Reading one protein interface, one change at a time

The surface that matters here is a mixed patch. Glycine-rich loops form much of it, with greasy side chains and tryptophans among them and several charged residues scattered around. A short stretch of helix borders the patch. A binder that settles here meets greasy spots, exposed loop backbone and glycines that offer little side chain to hold, all within a small area.

The target is a lipoprotein with a Yx(FWY)xxD motif from Alphaproteobacteria, and the sequence shown may be only one domain of it. The binder is a small helical protein of 87 residues. Every structure and every effect on binding described here came from computer prediction, not from an experiment, so treat them all as reasoned guesses.

Target sequence: MTRTFIAAIAATTVLGAAVSAQTLGAVNSEIGKVIVSAKTGMTLYTFRKDAKNTSNCYNDCAQAWPPFTAAASAEAKGALGIIGRKDGTRQWTLNGQPLYFWAGDAKRGDVTGDGVGGVWDAVRN

Starting binder sequence: MSRKEKEKAIKKVLKMILKNRTIVRYFVKNPDTSEEHAYKIFYAYVITVLGEHSKKIEEELLKKGFKEWMEFIKKERKKYRKRKKKQ

Computed backbone of the complex, before any changes:
């Protein structure tokens, strides 16, 4: 029983994004498979004007592109990093790229932020 | 910003959003998308393109630009419907 139980868990953790399955997921979209928040299923985006581990999206930018915030208890692991924002909140990064939602998306699988302004990209799987 | 500069800024936003293929395909394939949702996307696009200057744009100009964008989407939906009928 516990071996079968452990084996099933191990198989789940071996899945491609298993180490980040509690934070990130992946869904099919009209632009292919994209990375989403595991909690909400909403598509995540990166900003070409950001630097590695540095957000340049504040104020009105952050209103249109809300940061993907990390809880106080969250820990960086593997490709997932965490940076501090000027307002004291914490933001997830993927391979050093800060992650955001797009205020224009209404439901899971929406990718309406891709290509916005020529500087926003949906995160591809 | 002068009135003329604000109008030019909105035209810049329109030029960019009209060329965003993902957004256009979304609205063509989802004809039941609410006006509220469409405006939310338009306004967020204005913020993204204009940054801090977005606060200087009067609601009248935003609504005028939004209406122009919606007319473009209406035309794109007609084109899509006609292409399906030819197949």
């Amino acid at each position: 029983m516990t071996r079968t139980f452990i084996a099933a868990i191990a198989a789940t953790t071996v899945l491609g994004a298993a180490v980040s399955a509690q934070t990130l997921g992946a869904v099919n979209s009209e632009i292919g498979k994209v990375i989403v928040s595991a909690k909400t299923g909403m598509t995540l985006y990166t900003f070409r004007k950001d630097a590695k581990n540095t957000s340049n999206c504040y104020n009105d930018c952050a209103q249109a592109w809300p940061p993907f915030t990390a809880a106080a208890s969250a820990e960086a692991k593997g490709a997932l990093g965490i940076i501090g924002r000027k307002d004291g909140t914490r933001q997830w990064t993927l391979n050093g790229q800060p992650l955001y939602f797009w205020a224009g998306d209404a439901k899971r699988g929406d990718v309406t932020g891709d290509g916005v302004g020529g500087v926003w990209d949906a995160v591809r799987n | 910003m002068s009135r003329k500069e604000k109008e030019k800024a909105i035209k810049k936003v329109l030029k960019m959003i009209l060329k965003n293929r993902t957004i256009v395909r979304y609205f063509v394939k989802n004809p039941d998308t609410s006006e509220e949702h469409a405006y939310k996307i338009f306004y967020a696009y204005v913020i993204t393109v204009l940054g801090e200057h977005s606060k200087k744009i009067e609601e009248e100009l935003l609504k005028k630009g939004f209406k122009e964008w919606m007319e473009f989407i209406k035309k794109e939906r007609k084109k899509y419907r006609k292409r399906k009928k030819k197949q």

In the starting model, helices 2 and 3 of the binder do most of the work. On helix 2, T22 and I23 sit against the target's V111 and T112, and Y26 reaches K107, D110 and T112. On helix 3, H37 and K40 hydrogen-bond to the backbone of the target's G104 and A103, while A44, Y45, I47 and T48 run past W102, V116, D60, A64 and W65. M16 on helix 1 touches G117, N20 in the following loop bonds to the backbone of D114, and K55 on helix 4 pairs with the acid D60. Each variant below carries one change to the best design so far, and a change is kept only if the prediction favors it.

The first variant was Y26->I, on helix 2. The tyrosine hydrogen-bonded to the target's K107 and lay against D110 and T112. The predicted call on Y26->I: worse. The isoleucine touched E30, V111 and T112 instead, so it still had neighbors, but the hydrogen bond was gone. A likely reason is that a purely greasy side chain can't replace the tyrosine's hydroxyl among these polar and charged residues. The starting design stayed the best so far.

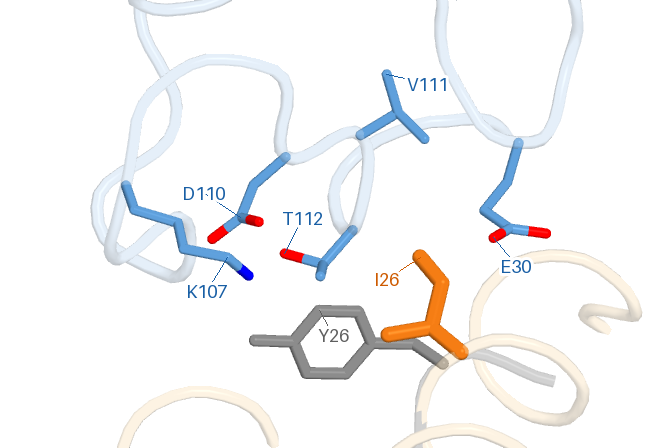
Close-up of Y26->I, with the old side chain in gray, the new one in orange and target residues E30, K107, D110, V111 and T112 in blue. Each close-up shows one of several predicted models, with close polar atoms joined by dashes; the text counts only contacts that most of the models share.

Next came T22->I, one helical turn earlier on helix 2. The threonine made a single contact, with the target's V111. The T22->I variant is predicted to bind more strongly. The isoleucine reached I31 and D114 as well as V111. Nearby, the binder's Y26 moved its hydrogen bond from K107 to D110, and two helix 3 contacts dropped out: H37 with A106 and I41 with T112. The gain may come from a larger greasy side chain meeting the greasy I31 and V111. This variant became the best design so far.

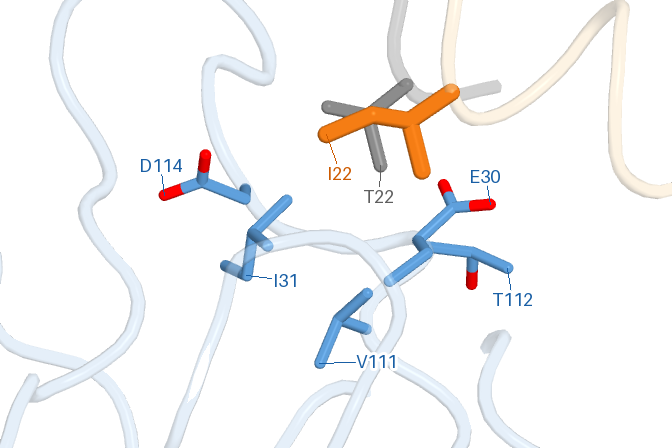
Close-up of T22->I, with target residues E30, I31, V111, T112 and D114.

N20->R changed the loop between helices 1 and 2. In the new best design, the asparagine was only lightly in touch with the target's D114, G115 and V116. In the prediction, the binder bearing N20->R underperformed the best design so far by a wide margin. The arginine kept a contact with G115 only, and I22 lost its contact with D114. Arginine is much bulkier than asparagine and may fit poorly here, though the contacts alone don't account for so large a drop. The change was dropped.

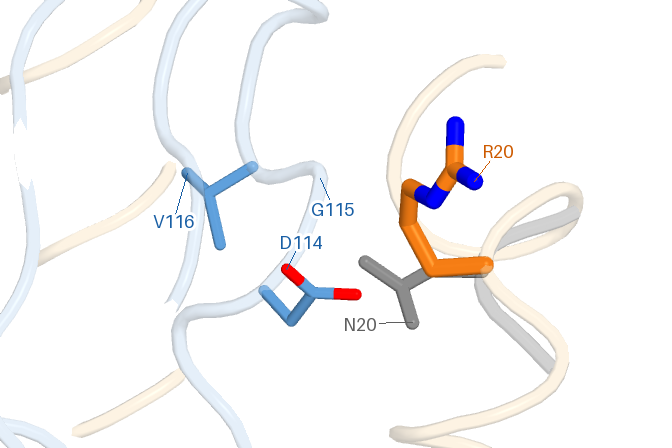
Close-up of N20->R, with target residues D114, G115 and V116.

K40->D put an acid in place of a base on helix 3, where the lysine lay against the target's A103. For binding to the target, K40->D was predicted to be very harmful. The model could no longer place the aspartate reliably against the target, so there are no new contacts to interpret. The change both shortens the side chain and reverses its charge. Either could matter, and the prediction doesn't separate them. The best design so far was unchanged.

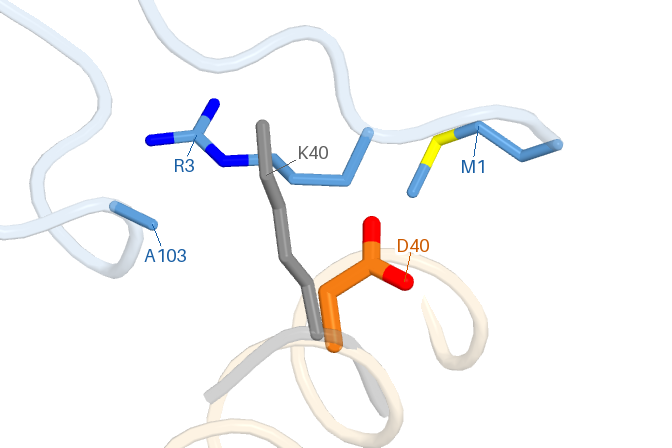
Close-up of K40->D, with target residues M1, R3 and A103.

I23->P fell in helix 2, where the isoleucine packed against the target's T112. Adding I23->P to the binder should make binding much weaker, according to the prediction. The proline kept only a faint contact with T112. Elsewhere Y26 regained a hydrogen bond to K107 and I41 a contact with T112, but these didn't make up for it. Proline disrupts helices, and helix 2 carries several contact residues, so the damage probably extends beyond one side chain. The isoleucine stayed.

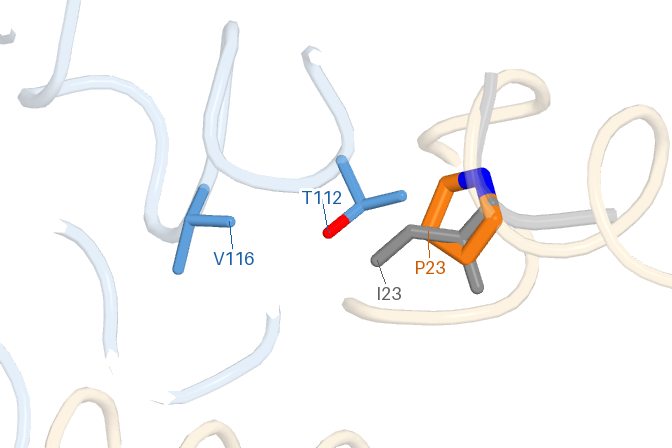
Close-up of I23->P, with target residues T112 and V116.

M16->I was a change on helix 1, where the methionine rested on the target's G117. Versus the best design so far, the M16->I variant is predicted to be a much weaker binder. The isoleucine held no lasting contact with the target, although H37 on helix 3 picked up A106. Both side chains are greasy, so polarity isn't the issue. Isoleucine is shorter, and it may simply not reach the glycine. The methionine was retained.

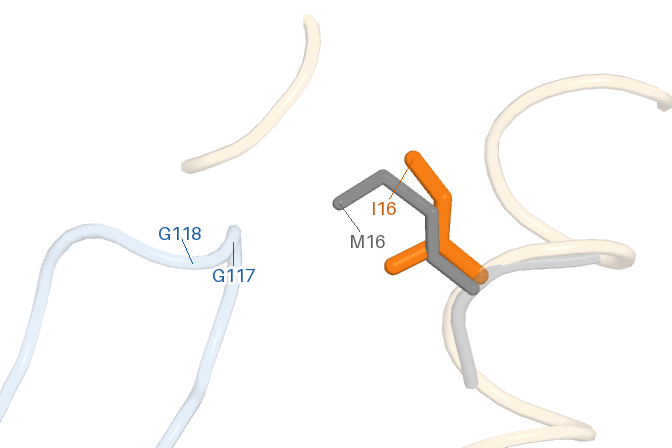
Close-up of M16->I, with target residues G117 and G118.

M16->F tested the same position with a large aromatic side chain, again in place of the methionine resting on G117. The predicted call on M16->F: worse. The phenylalanine did touch G117, so reach alone isn't enough. Its rigid ring may suit the spot less well than a flexible methionine, but the contact list looks the same before and after and doesn't explain the result. The best design so far still carried M16.

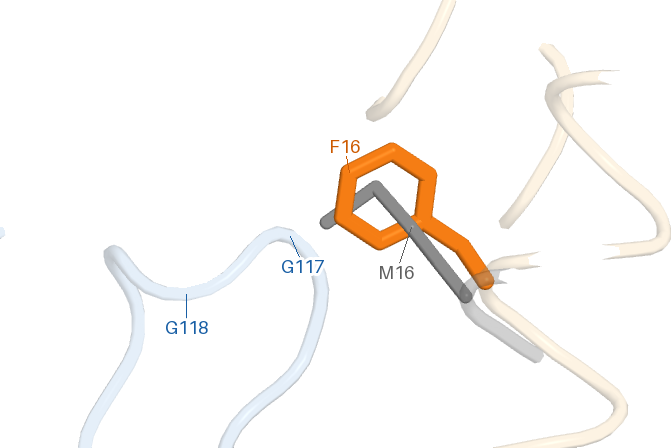
Close-up of M16->F, with target residues G117 and G118.

I22->N returned to helix 2 and swapped the isoleucine, which touched the target's I31, V111 and D114, for a polar side chain. The I22->N variant is predicted to bind less strongly. The asparagine made only faint contact with I31, V111, T112 and D114. The binder's K29 gained a salt bridge with the target's E30, but that evidently wasn't enough to compensate. An amide gains little from greasy neighbors such as I31 and V111, which is the likeliest reason. Isoleucine stayed at 22.

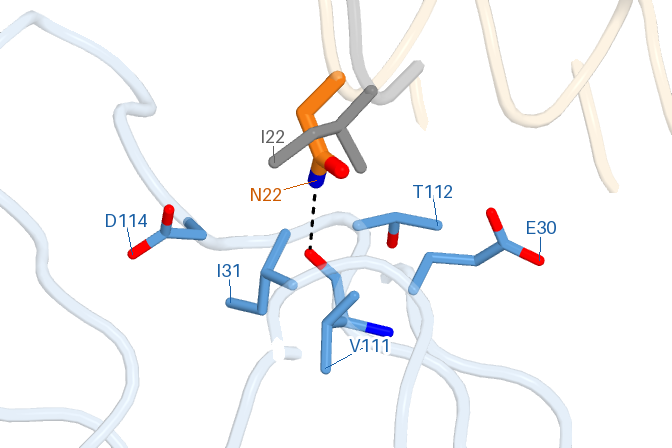
Close-up of I22->N, with target residues E30, I31, V111, T112 and D114.

N20->H revisited the loop after helix 1, where the asparagine only grazed D114, G115 and V116. In the prediction, the binder bearing N20->H outperformed the best design so far. The histidine hydrogen-bonded to the backbone of the target's D114 and lay firmly against G115 and V116, while Y26 also gained a hydrogen bond to K107. Histidine is larger than asparagine but still polar, so it can plausibly fill space and make a hydrogen bond here. This variant became the best design so far.

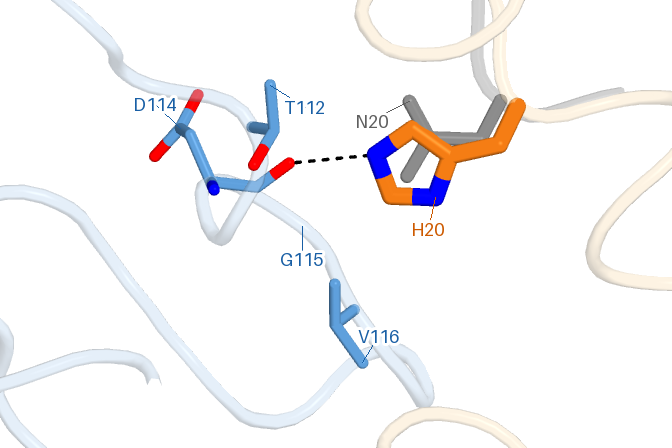
Close-up of N20->H, with target residues T112, D114, G115 and V116.

A44->L enlarged a small side chain on helix 3. The alanine touched only the target's W102. For binding to the target, A44->L was predicted to be beneficial. The leucine reached A64 and A103 as well as W102. K40 gained a hydrogen bond to the backbone of A103 and I22 a contact with I31, while I47 gave up its contact with A64. The likely reason is size: leucine covers more of this greasy surface than alanine can. This variant became the best design so far.

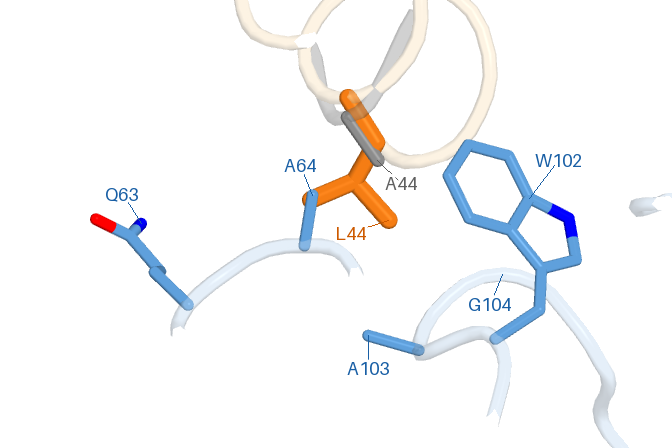
Close-up of A44->L, with target residues Q63, A64, W102, A103 and G104.

Y45->L changed the neighboring residue on helix 3, a tyrosine that packed against the target's V116. Adding Y45->L to the binder should make binding weaker, by the prediction. The leucine kept V116 and even added W102, but contacts were lost around it: H20 with G115, I41 with T112, and T48 with W65. Leucine lacks the tyrosine's aromatic ring and its bulk, which may have helped hold this region together. Y45 was kept.

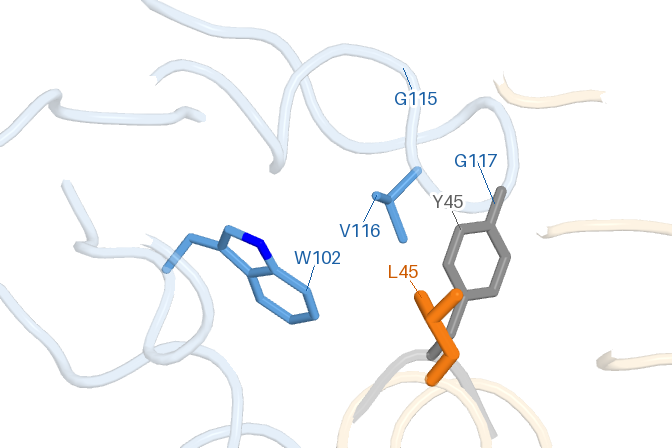
Close-up of Y45->L, with target residues W102, G115, V116 and G117.

K56->E reversed a charge on helix 4, at a lysine with no lasting contact with the target. Versus the best design so far, the K56->E variant is predicted to be about as good a binder. The glutamate made no lasting contact either. A side chain that doesn't touch the target would be expected to have little influence, even with its charge flipped. The change was not carried forward.

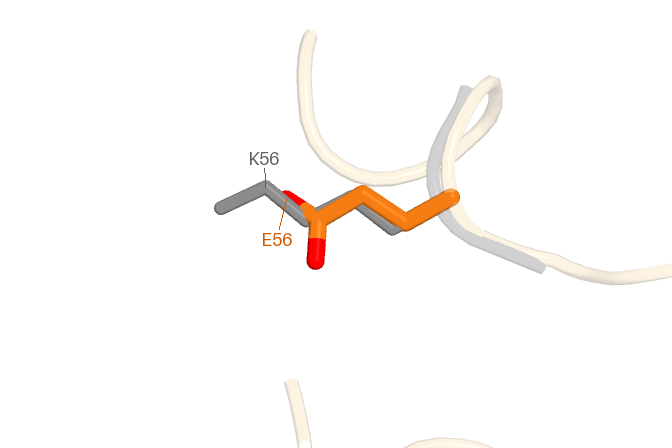
Close-up of K56->E, where no target residue is close enough to be drawn.

L44->Y put an aromatic side chain where the leucine touched the target's A64, W102 and A103. The predicted call on L44->Y: no clear difference. The tyrosine held all three contacts and added Q63, and H37 gained A106, but K40 lost its hydrogen bond to the backbone of A103. Both side chains are large enough to cover this surface, and the gains and losses may roughly cancel. Leucine remained in the best design so far.

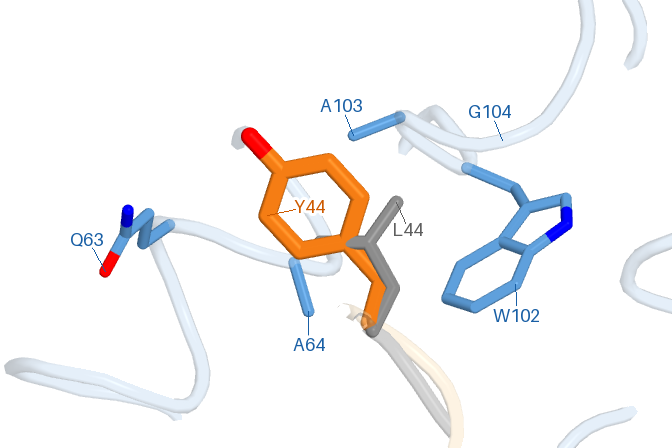
Close-up of L44->Y, with target residues Q63, A64, W102, A103 and G104.

Y45->D placed an acid on helix 3 where the tyrosine packed against V116. The Y45->D variant is predicted to bind far less strongly. The aspartate made only slight contact with W102 and V116. A small charged side chain is a poor partner for a greasy valine, and it gives up the tyrosine's bulk as well. The tyrosine stayed.

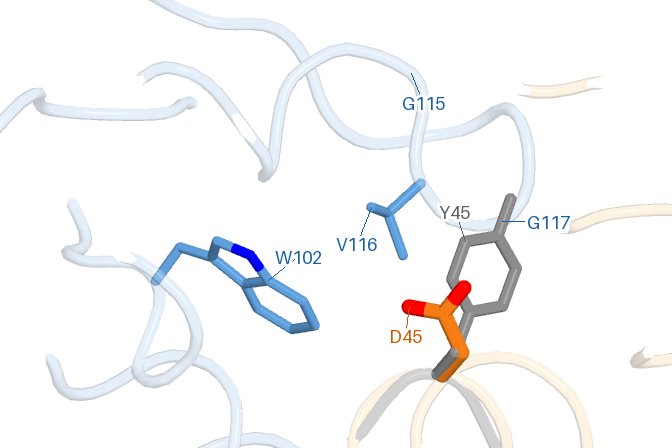
Close-up of Y45->D, with target residues W102, G115, V116 and G117.

I22->S trimmed the helix 2 isoleucine, which touched I31, V111 and D114, to a small polar residue. In the prediction, the binder bearing I22->S underperformed the best design so far. The serine made only a light contact with D114, and nothing with I31 or V111. It is probably both too short and too polar for this greasy spot. The isoleucine was kept.

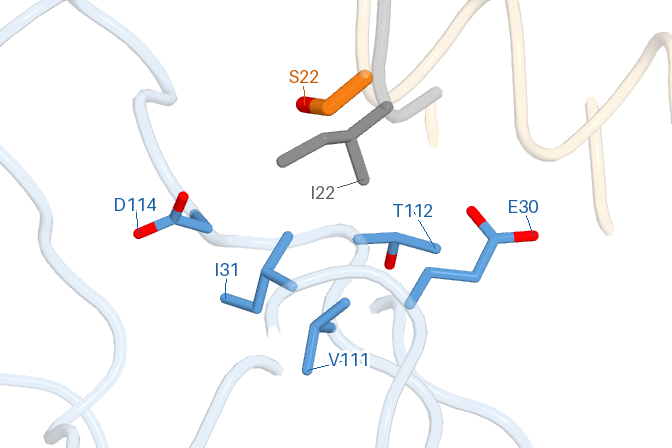
Close-up of I22->S, with target residues E30, I31, V111, T112 and D114.

I47->V removed one carbon from a helix 3 side chain that lay against the target's D60. For binding to the target, I47->V was predicted to be largely inconsequential. The valine kept the same contact with D60. The two side chains are alike in shape and greasiness, so a similar result is unsurprising. The best design so far kept I47.

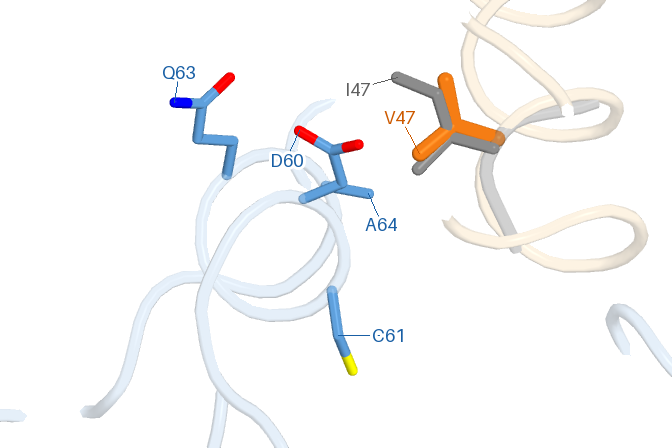
Close-up of I47->V, with target residues D60, C61, Q63 and A64.

I22->V made an equally small trim on helix 2, at the isoleucine touching I31, V111 and D114. Adding I22->V to the binder should make binding no different, or nearly so, by the prediction. The valine touched only V111. Since it is still greasy and branched, that contact may preserve most of what matters at this position. The change was not carried forward.

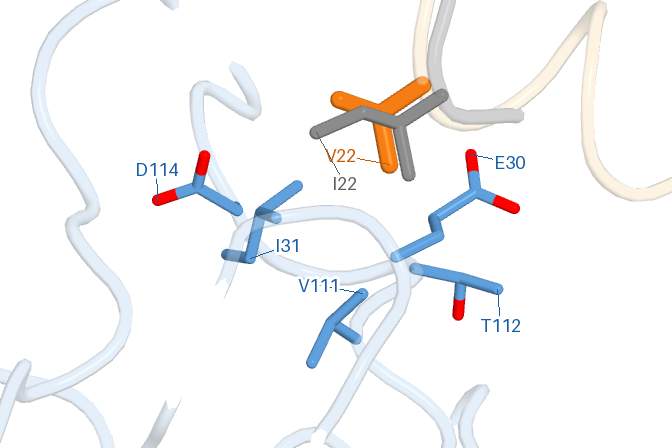
Close-up of I22->V, with target residues E30, I31, V111, T112 and D114.

V49->Y enlarged a helix 3 residue that only skimmed the target's G117. Versus the best design so far, the V49->Y variant is predicted to be the weaker binder. The tyrosine held no lasting contact with the target, and the binder's E52 ended up close to the target's D60, two negative charges that should repel. The larger side chain may not fit beside the glycine. V49 stayed.

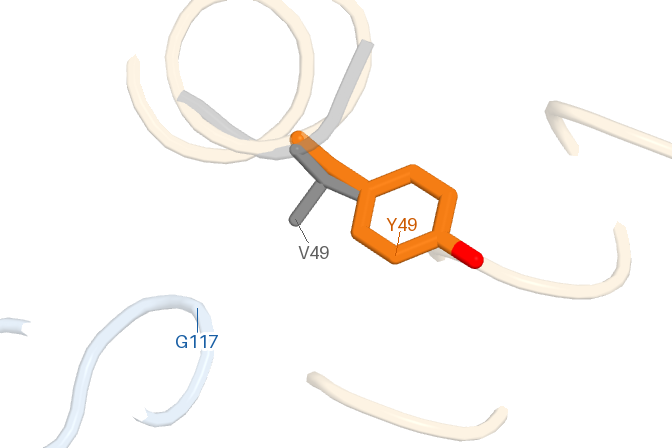
Close-up of V49->Y, with target residue G117.

The best design overall is therefore the starting binder with three changes: T22->I, N20->H and A44->L. It is predicted to bind far more strongly than the starting design, and its interface is modelled with confidence.

Final binder sequence: MSRKEKEKAIKKVLKMILKHRIIVRYFVKNPDTSEEHAYKIFYLYVITVLGEHSKKIEEELLKKGFKEWMEFIKKERKKYRKRKKKQ

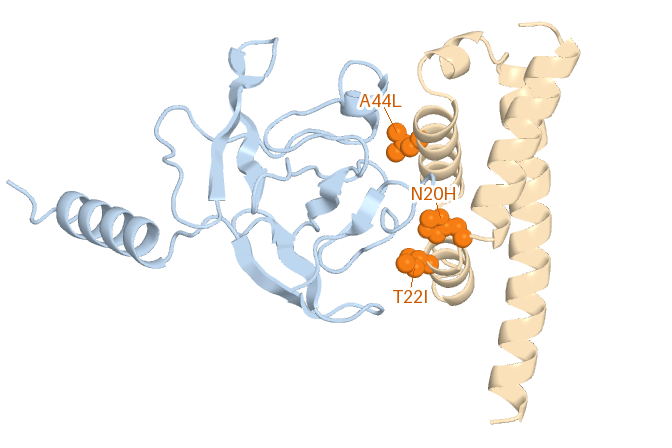
The whole final complex, with the target in pale blue, the binder in pale orange, and the side chains that differ from the start as orange spheres.

What does this target seem to want from a binder? The predictions favor a greasy, branched side chain at binder position 22, facing the target's I31 and V111. Isoleucine and valine came out about equal there, while threonine, serine and asparagine all looked weaker. At position 44, beside A64, W102 and A103, they favor a large side chain: leucine improved on alanine, and tyrosine did about as well as leucine. At position 45, against V116, tyrosine was preferred to leucine, and an acid was much worse.

Polar side chains earn their place where they have a partner. Histidine at position 20, bonding to the backbone of D114, was favored over asparagine, while the bulky, charged arginine was strongly disfavored. Tyrosine at 26, among K107, D110 and T112, was favored over isoleucine. Lysine at 40, near A103, was strongly favored over aspartate, though whether its length or its charge matters more is unresolved.

Position 16, by G117, favors methionine over both isoleucine and phenylalanine, for reasons the contacts only partly show. Position 47 tolerates either isoleucine or valine, and position 56 appears free to vary, at least between lysine and glutamate.

The predictions advise against proline at 23 inside helix 2, acids at positions 40 and 45, small or polar residues at 22, and a bulky tyrosine at 49 near G117. They also carry a broader lesson: keeping a contact, or even adding one, doesn't guarantee a better predicted binder. The side chain has to suit its surroundings, and its neighbors may need to keep their own contacts too.